Case study: an antibody Fv against a tapeworm PC4-type domain

The target is a protein from Cyclophyllidea, an order of tapeworms, containing the C-terminal domain of transcriptional coactivator p15 (PC4), a family known for binding single-stranded DNA.

Target: MPGLSSASSRVRLHGEPPIKQSKSSKAFTYEKSANGDKLIDLTGRKYVSVRSFRGRMLVDIREYYEDKSDGGLKPGKKGISLNAEQWENLKNLADVIDSSLKETNP

The binder is an antibody Fv, a heavy and a light variable domain, numbered here sequentially along each chain.

Starting design: VH: QVQLVQSGAEVVKPGASVKVSCKASGYTFKFYAIHWVRQAPGQGLEWIGSIDPLNSLTNYAQKFQGRATLTVDTSISTAYMELSRLRSDDTAVYYCTRDGDDDYDGEEVWGKGTTVTVSS VL: DIVMTQTPLSLSVTPGQPASISCKSSQSLLYDDGNNYLSWYLQKPGQSPQSLIYKASNRASGVPDRFSGSGSGTDFTLKISRVEAEDVGVYYCGQDLVFPFTFGSGTKVEIK

Predicted complex (target, then binder):
Amino acid sequence: MPGLSSASSRVRLHGEPPIKQSKSSKAFTYEKSANGDKLIDLTGRKYVSVRSFRGRMLVDIREYYEDKSDGGLKPGKKGISLNAEQWENLKNLADVIDSSLKETNP
Amino acid sequence: QVQLVQSGAEVVKPGASVKVSCKASGYTFKFYAIHWVRQAPGQGLEWIGSIDPLNSLTNYAQKFQGRATLTVDTSISTAYMELSRLRSDDTAVYYCTRDGDDDYDGEEVWGKGTTVTVSS
Amino acid sequence: DIVMTQTPLSLSVTPGQPASISCKSSQSLLYDDGNNYLSWYLQKPGQSPQSLIYKASNRASGVPDRFSGSGSGTDFTLKISRVEAEDVGVYYCGQDLVFPFTFGSGTKVEIK
Repeated sequence: MPGLSSASSRVRLHGEPPIKQSKSSKAFTYEKSANGDKLIDLTGRKYVSVRSFRGRMLVDIREYYEDKSDGGLKPGKKGISLNAEQWENLKNLADVIDSSLKETNP
Repeated sequence: QVQLVQSGAEVVKPGASVKVSCKASGYTFKFYAIHWVRQAPGQGLEWIGSIDPLNSLTNYAQKFQGRATLTVDTSISTAYMELSRLRSDDTAVYYCTRDGDDDYDGEEVWGKGTTVTVSS
Repeated sequence: DIVMTQTPLSLSVTPGQPASISCKSSQSLLYDDGNNYLSWYLQKPGQSPQSLIYKASNRASGVPDRFSGSGSGTDFTLKISRVEAEDVGVYYCGQDLVFPFTFGSGTKVEIK
């Protein structure tokens, strides 16, 4: 699909930054994993993906690495998967988390 | 309490179709996949397929591909299984199950079953 | 498809004695999250199956602690430390890692 081609090319162009922004209209920037999953860049080699596991959709957030043998992005061992209920709960806690981020705490 | 209430027994002729319902309660329906499993008389368990109520994504065992159709009506928290072109060897008890979660409450929940008898 | 091989096919057990059921899968059931997607079910006479054990070793709600599951990868065991009359029925193992989900052929447990 055209939507992944730029991401694939950028991976092949080793060392280049992620695709430039499509900041206008709030379009998401994404790449494709070696398995064809859409990856939403969080910077720092961390990505969000939405994928199926056992007949349910999961929100996966994890580090990815570039496999030197084929250049494909593959999931690393550091990350977490959330089911739909857990994702909804996390979204509903955004203000609480934001407040905690602004607290000064040794 | 999580409950899955299935529709009543069906007696149907070969070549016909049957549609079994599974009404869920006690949890948020859209967050859990529904699976269908059948058990022929005196036999073991056979998985038919699954449906994710969030997006209606379905998966079927190859044996049932093209004959089974899984759907949901989220407004009434109900899943359906339709099986077409019935044969005598489709006589079985058909169960719906709610998938287990990946958290500490990860057990499956089973309906009581719906007996479908295909009588020539 | 993952083949589930369950042994024995039947057990006749004196009340109070232990019982052990084996389940072997043709492929590893260990997922990247560290869990084994292997479940045990009990179908009592005239009833639907009900969950006993999920993710190889976790007891379902209301299941007595005389039931325990163990194993990893391809080899799994259900143990009943002291069989009681209410434990009669057919025990199934099943894998719920990859489609199609598949089950063992069952082990009938009787009191003798």

The modelled site joined a strand and loop carrying the target's Phe53, Arg54, Gly55, Arg56 and Met57 to the start of a helix at Ala84 and Glu85. Heavy Phe31 lay against that helix, and heavy Asp99 and Asp102 formed salt bridges with Arg54 and Arg56. Light Tyr31, Tyr37 and Leu97 covered Phe53, while light Asp96, Phe99 and Phe101 gathered around Arg54. Every verdict on binding below comes from a computed score of the interface, and the structures are predictions too; nothing was measured. Each trial was compared with the baseline, the best design so far.

Trial 1 combined three substitutions: tryptophan in place of heavy Phe31 (CDR-H1), leucine in place of heavy Asn55 (CDR-H2) and valine in place of light Leu97 (CDR-L3). It scored below the baseline, which stayed. Phe31 had packed against Ala84 and Glu85, Leu97 against Phe53, and Asn55 had only grazed Met57. The new complex was not modelled with confidence, so its contacts cannot be read. Valine's smaller side chain may have covered Phe53 less well, but the three changes cannot be separated.

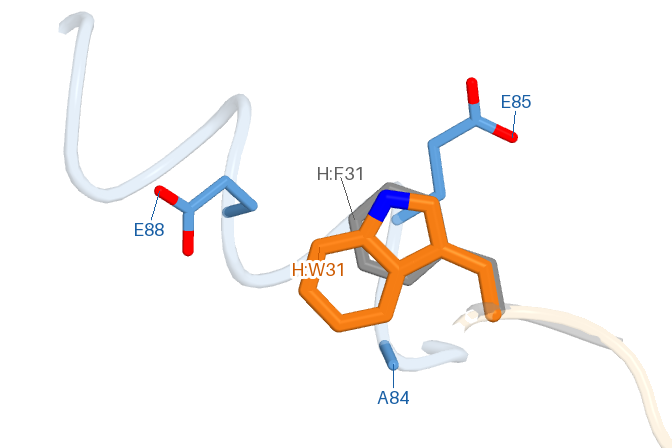
Tryptophan (orange) in place of heavy Phe31 (gray), laid onto the earlier design's pose, with the target's Ala84, Glu85 and Glu88 in blue. Here and below, any dashes link polar atoms that lie close in one sampled model; some don't hold up in repeat predictions, and the text doesn't count them.

Trial 2 put phenylalanine in place of heavy Asn55, phenylalanine in place of light Tyr31 and arginine in place of light Tyr37, the last two in CDR-L1. Predicted binding was weaker, and the baseline held. Both tyrosines had packed on Phe53, and Tyr37 also on Arg54. No reliable arrangement emerged for the variant. One likely problem is charge: arginine at light 37 would bring a second positive group towards Arg54.

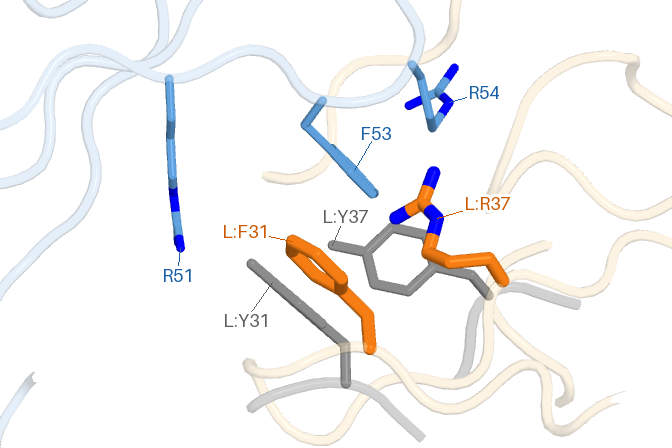
Arginine in place of light Tyr37 and phenylalanine in place of light Tyr31, with the target's Arg51, Phe53 and Arg54.

Trial 3 paired lysine in place of heavy Leu57 (CDR-H2) with tyrosine in place of heavy Asp101 (CDR-H3). The score was level with the baseline, which was kept. Leu57 had no steady contact, and Lys57 merely brushed Ser52. Asp101 had lightly touched Arg56 and Asn83; Tyr101 packed on Asn83 and Glu85, and its backbone hydrogen-bonded to Asn83. Heavy Asp102 also gained a hydrogen bond with Gln86. Why these extra contacts brought no predicted gain is not clear from the model.

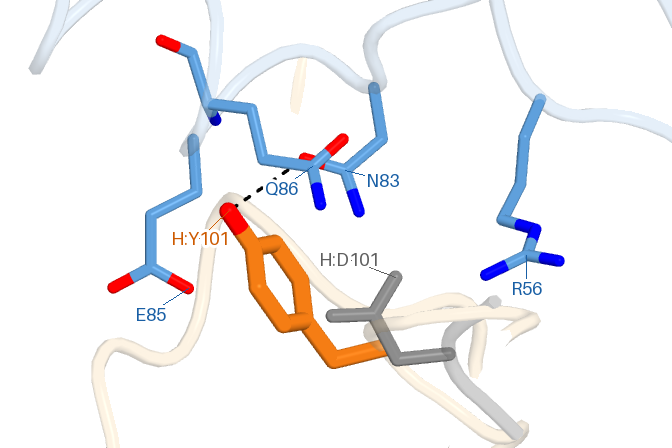
Tyrosine in place of heavy Asp101, with the target's Arg56, Asn83, Glu85 and Gln86.

Trial 4 tested phenylalanine in place of light Leu97 alone. Predicted binding was essentially unchanged, and the baseline remained. Leucine and phenylalanine both packed on Phe53, which suggests that this spot accepts either a branched or an aromatic hydrophobic side chain.

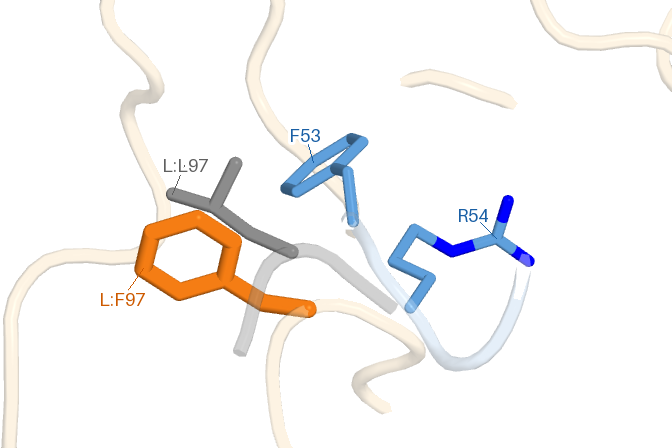
Phenylalanine in place of light Leu97, with the target's Phe53 and Arg54.

Trial 5 joined isoleucine in place of heavy Tyr32 (CDR-H1) to histidine in place of light Tyr37. It scored below the baseline, so neither was carried forward. Tyr32 had only skimmed Arg56 and Glu85, whereas Tyr37 had packed on Phe53 and Arg54. The new contacts could not be placed with confidence. Histidine's smaller ring may have covered less of that surface, though the pair was never split.

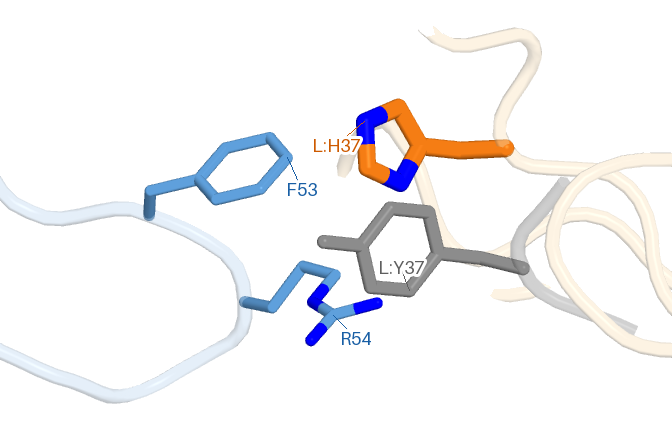
Histidine in place of light Tyr37, with the target's Phe53 and Arg54.

Trial 6 was a single substitution in CDR-L3, tryptophan in place of light Phe99. Predicted binding was weaker, and the baseline stood. Phe99 had packed on Arg54 and Gly55. The model gave no dependable pose for the tryptophan, whose larger side chain was perhaps too bulky for the space beside Gly55.

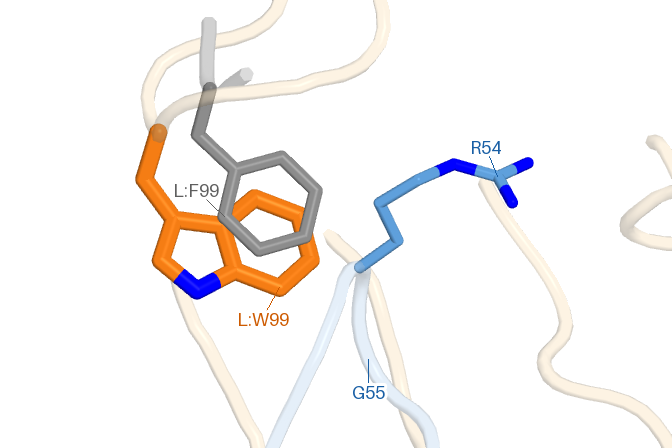
Tryptophan in place of light Phe99, with the target's Arg54 and Gly55.

Trial 7 set phenylalanine in place of light Leu97 beside arginine in place of light Phe99. The score fell below the baseline, which was retained. Since phenylalanine at light 97 had been neutral alone, the loss points to Arg99, or to the pairing. The modelled contacts were again unreliable, but a positive charge replacing an aromatic ring next to Arg54 would be expected to repel.

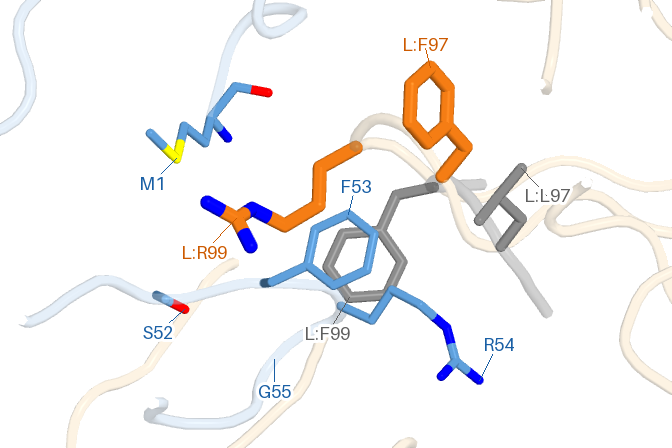
Arginine in place of light Phe99 and phenylalanine in place of light Leu97, with the target's Met1, Ser52, Phe53, Arg54 and Gly55.

Trial 8 changed one residue, with proline in place of heavy Asn55. It scored below the baseline, and asparagine stayed. Asn55 had made only slight contact with Met57, so little direct contact was at stake, and the variant's own pose was uncertain. Proline's rigidity may have disturbed the shape of CDR-H2.

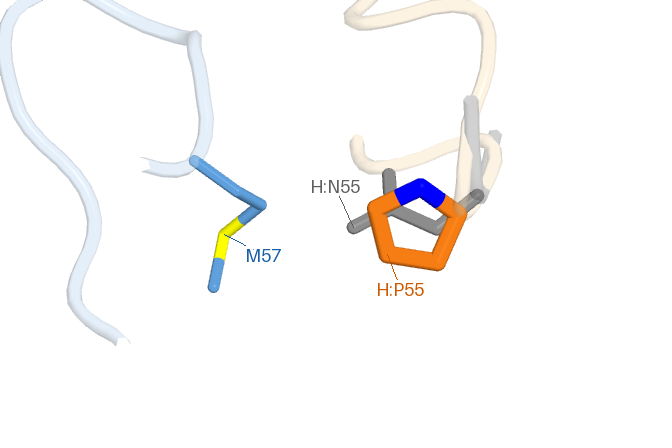
Proline in place of heavy Asn55, laid onto the earlier design's pose, with the target's Met57.

Trial 9 brought together tryptophan in place of heavy Phe31, serine in place of heavy Asp101 and valine in place of light Tyr37. Predicted binding was weaker, leaving the baseline as it was. Phe31 had packed on Ala84 and Glu85, and Tyr37 on Phe53 and Arg54; Asp101 had contributed little. The replacements were not confidently positioned. Valine lacks tyrosine's aromatic ring, a plausible cost beside Phe53, but no single change can be blamed.

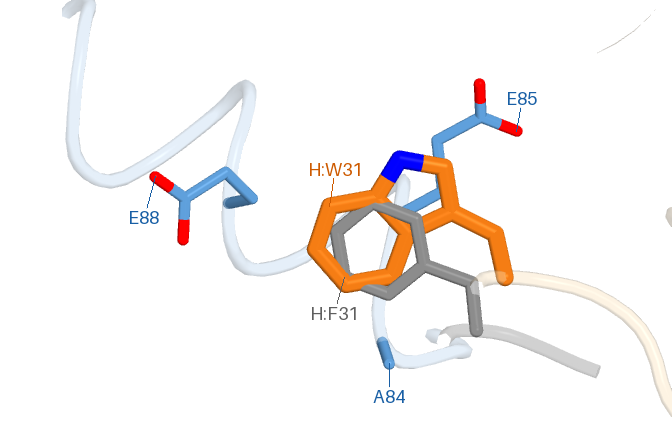
Tryptophan in place of heavy Phe31, with the target's Ala84, Glu85 and Glu88.

Trial 10 made three heavy-chain substitutions: arginine in place of Thr28 (CDR-H1), methionine in place of Asp52 (CDR-H2) and arginine in place of Asp101. It scored above the baseline and became the new one. Thr28 had no steady contact, while Arg28 packed on Glu85, formed a salt bridge with it and hydrogen-bonded with Asn89. Met52 packed on Met57, where Asp52 had made only light contacts, and Arg101 just touched Arg56. The binder shifted, and heavy Tyr32 now packed on and hydrogen-bonded with Glu85. The opposite charges of Arg28 and Glu85 probably helped, but the gain belongs to the set.

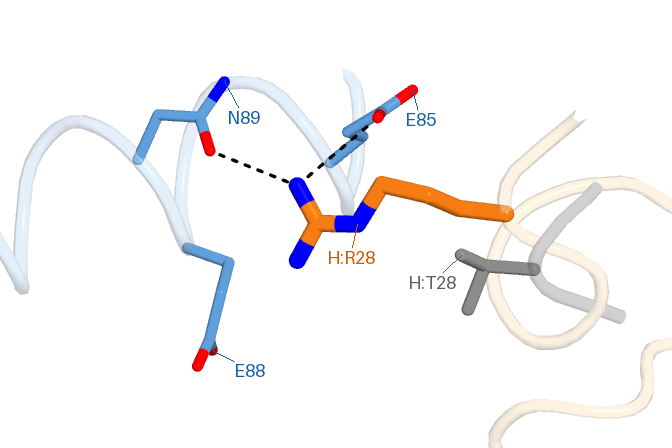
Arginine in place of heavy Thr28, with the target's Glu85, Glu88 and Asn89.

Trial 11 introduced tyrosine in place of heavy Phe31, aspartate in place of light Tyr37 and leucine in place of light Phe99. Predicted binding was far weaker, and the baseline was unchanged. Phe31 now reached Glu88 as well as Ala84 and Glu85, Tyr37 packed on Phe53 and Arg54, and Phe99 on Arg54 and Gly55. None of the replacements had a trustworthy pose. Losing two aromatic rings from the light chain may have cost much of the packing, though the shares are unknown.

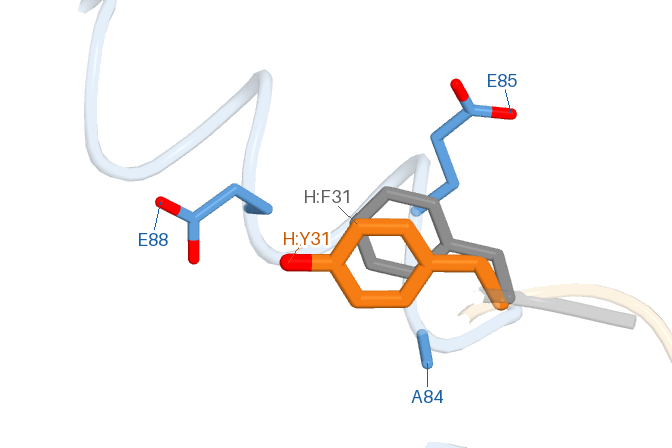
Tyrosine in place of heavy Phe31, with the target's Ala84, Glu85 and Glu88.

Trial 12 grouped tryptophan in place of heavy Phe31, isoleucine in place of light Leu97 and tyrosine in place of light Phe101 (CDR-L3). The score dropped far below the baseline, which stayed. Trp31 kept the packing on Ala84, Glu85 and Glu88, and Ile97 that on Phe53. Only Tyr101 lost ground, barely meeting Arg54 where Phe101 had packed. That seems too small a change to explain so large a drop.

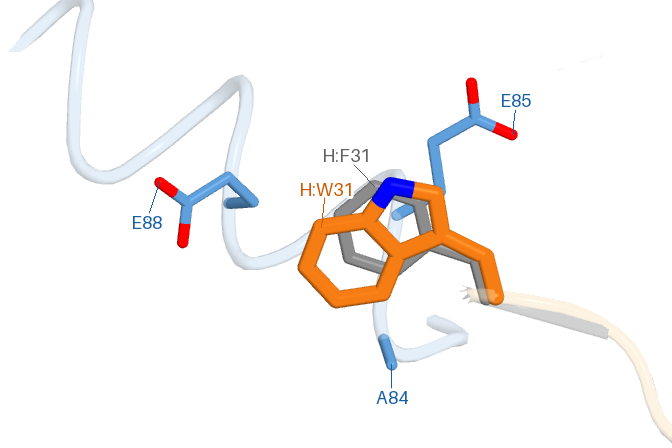
Tryptophan in place of heavy Phe31, with the target's Ala84, Glu85 and Glu88.

Trial 13 placed tyrosine in place of heavy Asp99 (CDR-H3). It scored about level with the baseline, which was kept. Asp99 had formed salt bridges with Arg54 and Arg56; Tyr99 only touched Arg54. Heavy Asp102 lost its salt bridge with Arg56, and light Asp96 and Phe99 lost some packing. The contacts alone would suggest a loss, so the even score remains unexplained.

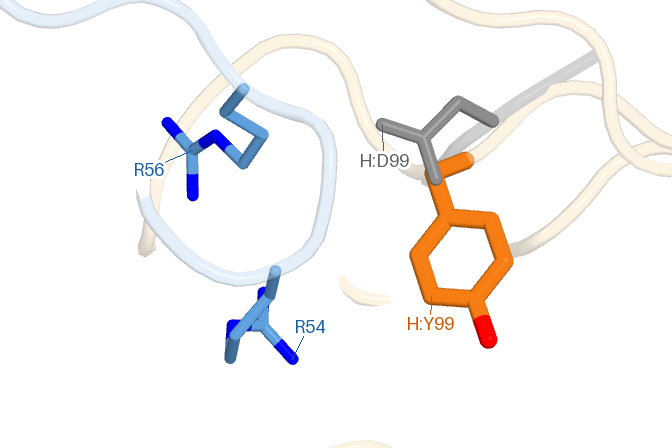
Tyrosine in place of heavy Asp99, with the target's Arg54 and Arg56.

Trial 14 tested lysine in place of heavy Leu57 by itself. Predicted binding was stronger, and the lysine entered the baseline. Neither Leu57 nor Lys57 made a steady contact with the target, so the contacts do not account for the gain. Lysine is better suited than leucine to exposure to water, which may be part of it.

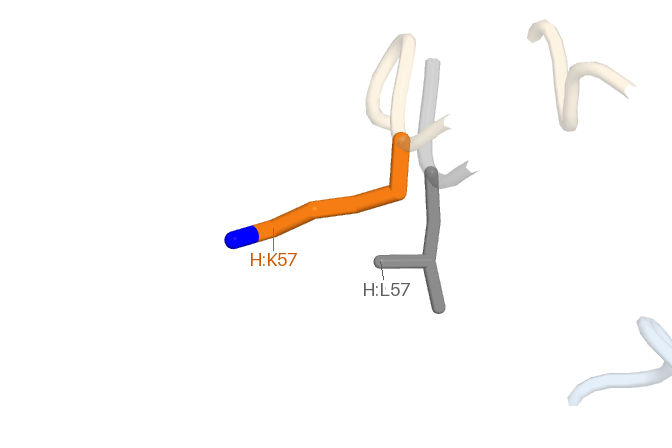
Lysine in place of heavy Leu57, with no target residue close enough to be drawn.

Trial 15 coupled glycine in place of light Tyr37 with phenylalanine in place of light Asp96 (CDR-L3). It scored far below the baseline, which was retained. Gly37 lost the packing on Phe53 and Arg54. Asp96 had packed on Arg54, formed a salt bridge with it and hydrogen-bonded to it through its backbone; Phe96 scarcely touched it. Heavy Asp99 and Gly100 lost polar contacts too, while light Leu97 gained packing on Arg54. Replacing the acid probably left Arg54's charge poorly matched, but glycine's share is unknown.

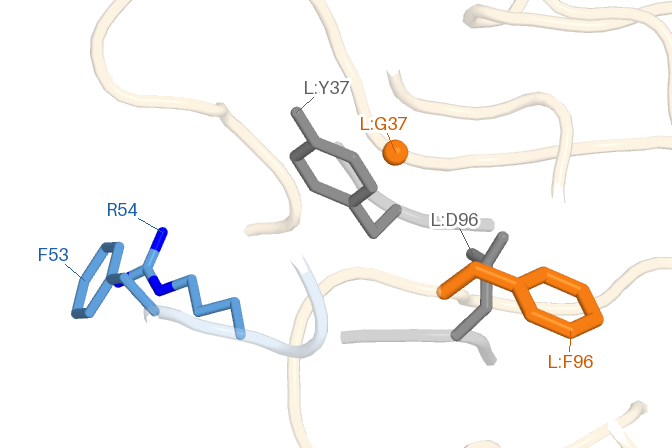
Phenylalanine in place of light Asp96 and glycine in place of light Tyr37, with the target's Phe53 and Arg54.

Trial 16 applied tyrosine in place of heavy Met52, tyrosine in place of heavy Arg101 and aspartate in place of light Tyr31. Predicted binding was weaker, and the baseline held. Tyr52 packed on Arg56 as well as Met57, and Asp31 still packed on Phe53. In this baseline Arg101 had formed a salt bridge with Glu85 and a backbone hydrogen bond to Asn83; Tyr101 only brushed Arg56 and Glu85. The lost charge pair is a reasonable suspect, not a proven one.

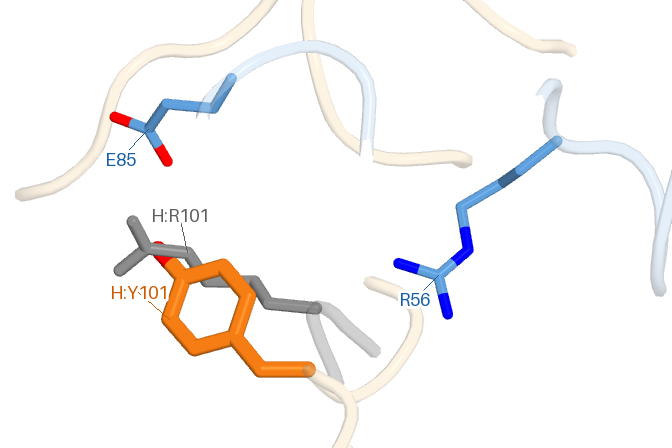
Tyrosine in place of heavy Arg101, with the target's Arg56 and Glu85.

Trial 17 matched threonine in place of heavy Arg28 with asparagine in place of light Asp96. The score was below the baseline, and both original residues stayed. Thr28 kept a hydrogen bond with Glu85 but lost the salt bridge and the link to Asn89. Asn96 kept its packing and backbone hydrogen bond to Arg54 without the salt bridge. Both changes removed a charge that had faced its opposite, a likely reason for the loss, though their shares are unknown.

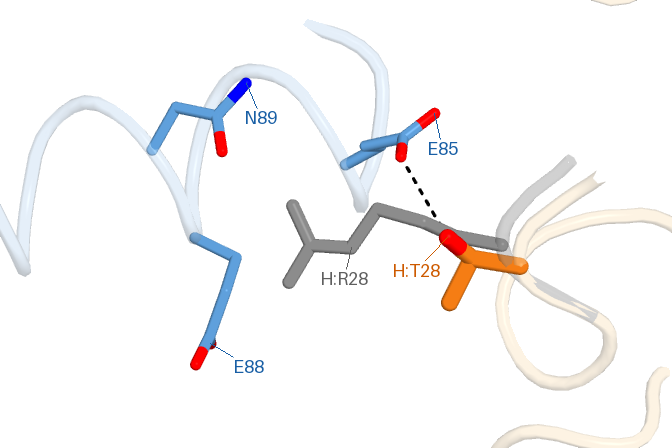
Threonine in place of heavy Arg28, with the target's Glu85, Glu88 and Asn89.

Trial 18 united proline in place of heavy Ala33 (CDR-H1) with tryptophan in place of heavy Gly100 (CDR-H3). It scored above the baseline and replaced it. Ala33 had barely met Gly55, whereas Pro33 packed on Gly55 and Arg56. Trp100 gave up the backbone hydrogen bond to Arg56 and touched that residue only lightly, while heavy Tyr32 gained a hydrogen bond with Asn83. Proline's larger hydrophobic surface may have helped, but the two were not tested apart.

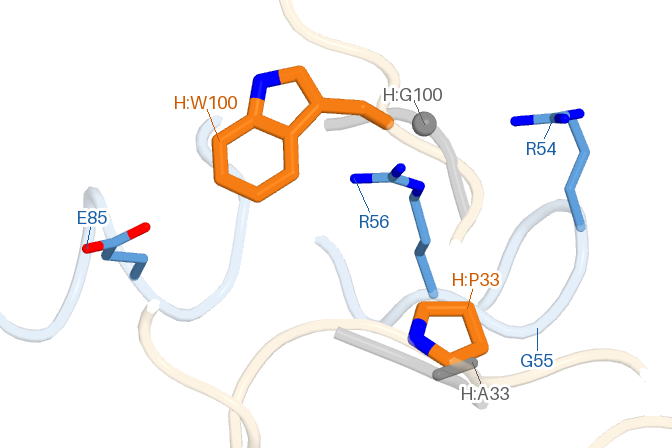
Proline in place of heavy Ala33 and tryptophan in place of heavy Gly100, with the target's Arg54, Gly55, Arg56 and Glu85.

The overall best was the design from trial 18, with six heavy-chain substitutions and an unchanged light chain. Its score was far above that of the starting design, and its modelled interface carried moderate confidence.

Final design: VH: QVQLVQSGAEVVKPGASVKVSCKASGYRFKFYPIHWVRQAPGQGLEWIGSIMPLNSKTNYAQKFQGRATLTVDTSISTAYMELSRLRSDDTAVYYCTRDWRDDYDGEEVWGKGTTVTVSS VL: DIVMTQTPLSLSVTPGQPASISCKSSQSLLYDDGNNYLSWYLQKPGQSPQSLIYKASNRASGVPDRFSGSGSGTDFTLKISRVEAEDVGVYYCGQDLVFPFTFGSGTKVEIK

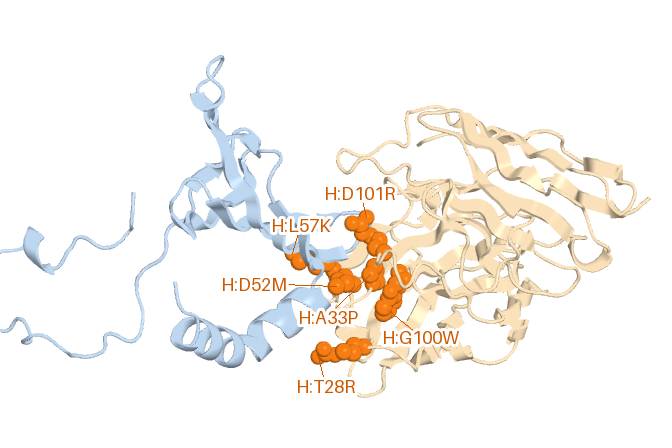
The whole final complex, with the target pale blue, the binder pale orange and the side chains that differ from the start as orange spheres.

What the predictions favor is a binder that matches charge at both ends of the site and packs aromatic and hydrophobic groups between. At Arg54, light 96 should stay aspartate: asparagine and phenylalanine both appeared in weaker designs, though never alone. Light 99 favors phenylalanine, since tryptophan lost alone and arginine lost beside a neutral partner. Light 37 favors tyrosine; five different replacements all sat in losing sets, always in company. Light 97 needs a hydrophobic side chain, and leucine and phenylalanine served equally well.

At the helix, heavy 28 favors arginine, facing Glu85, and heavy 31 phenylalanine, although both lessons rest on combined substitutions. Methionine at heavy 52 and arginine at heavy 101 arrived in a winning set, as did proline at 33 and tryptophan at 100, so their separate worth is open. Lysine at heavy 57 helped alone, without a visible contact. Heavy 99 tolerated the loss of its acid.

The things to avoid are added positive charge near Arg54, proline at heavy 55, and trading away the light-chain aromatics around Phe53 and Arg54. More contacts in a model did not always mean stronger predicted binding.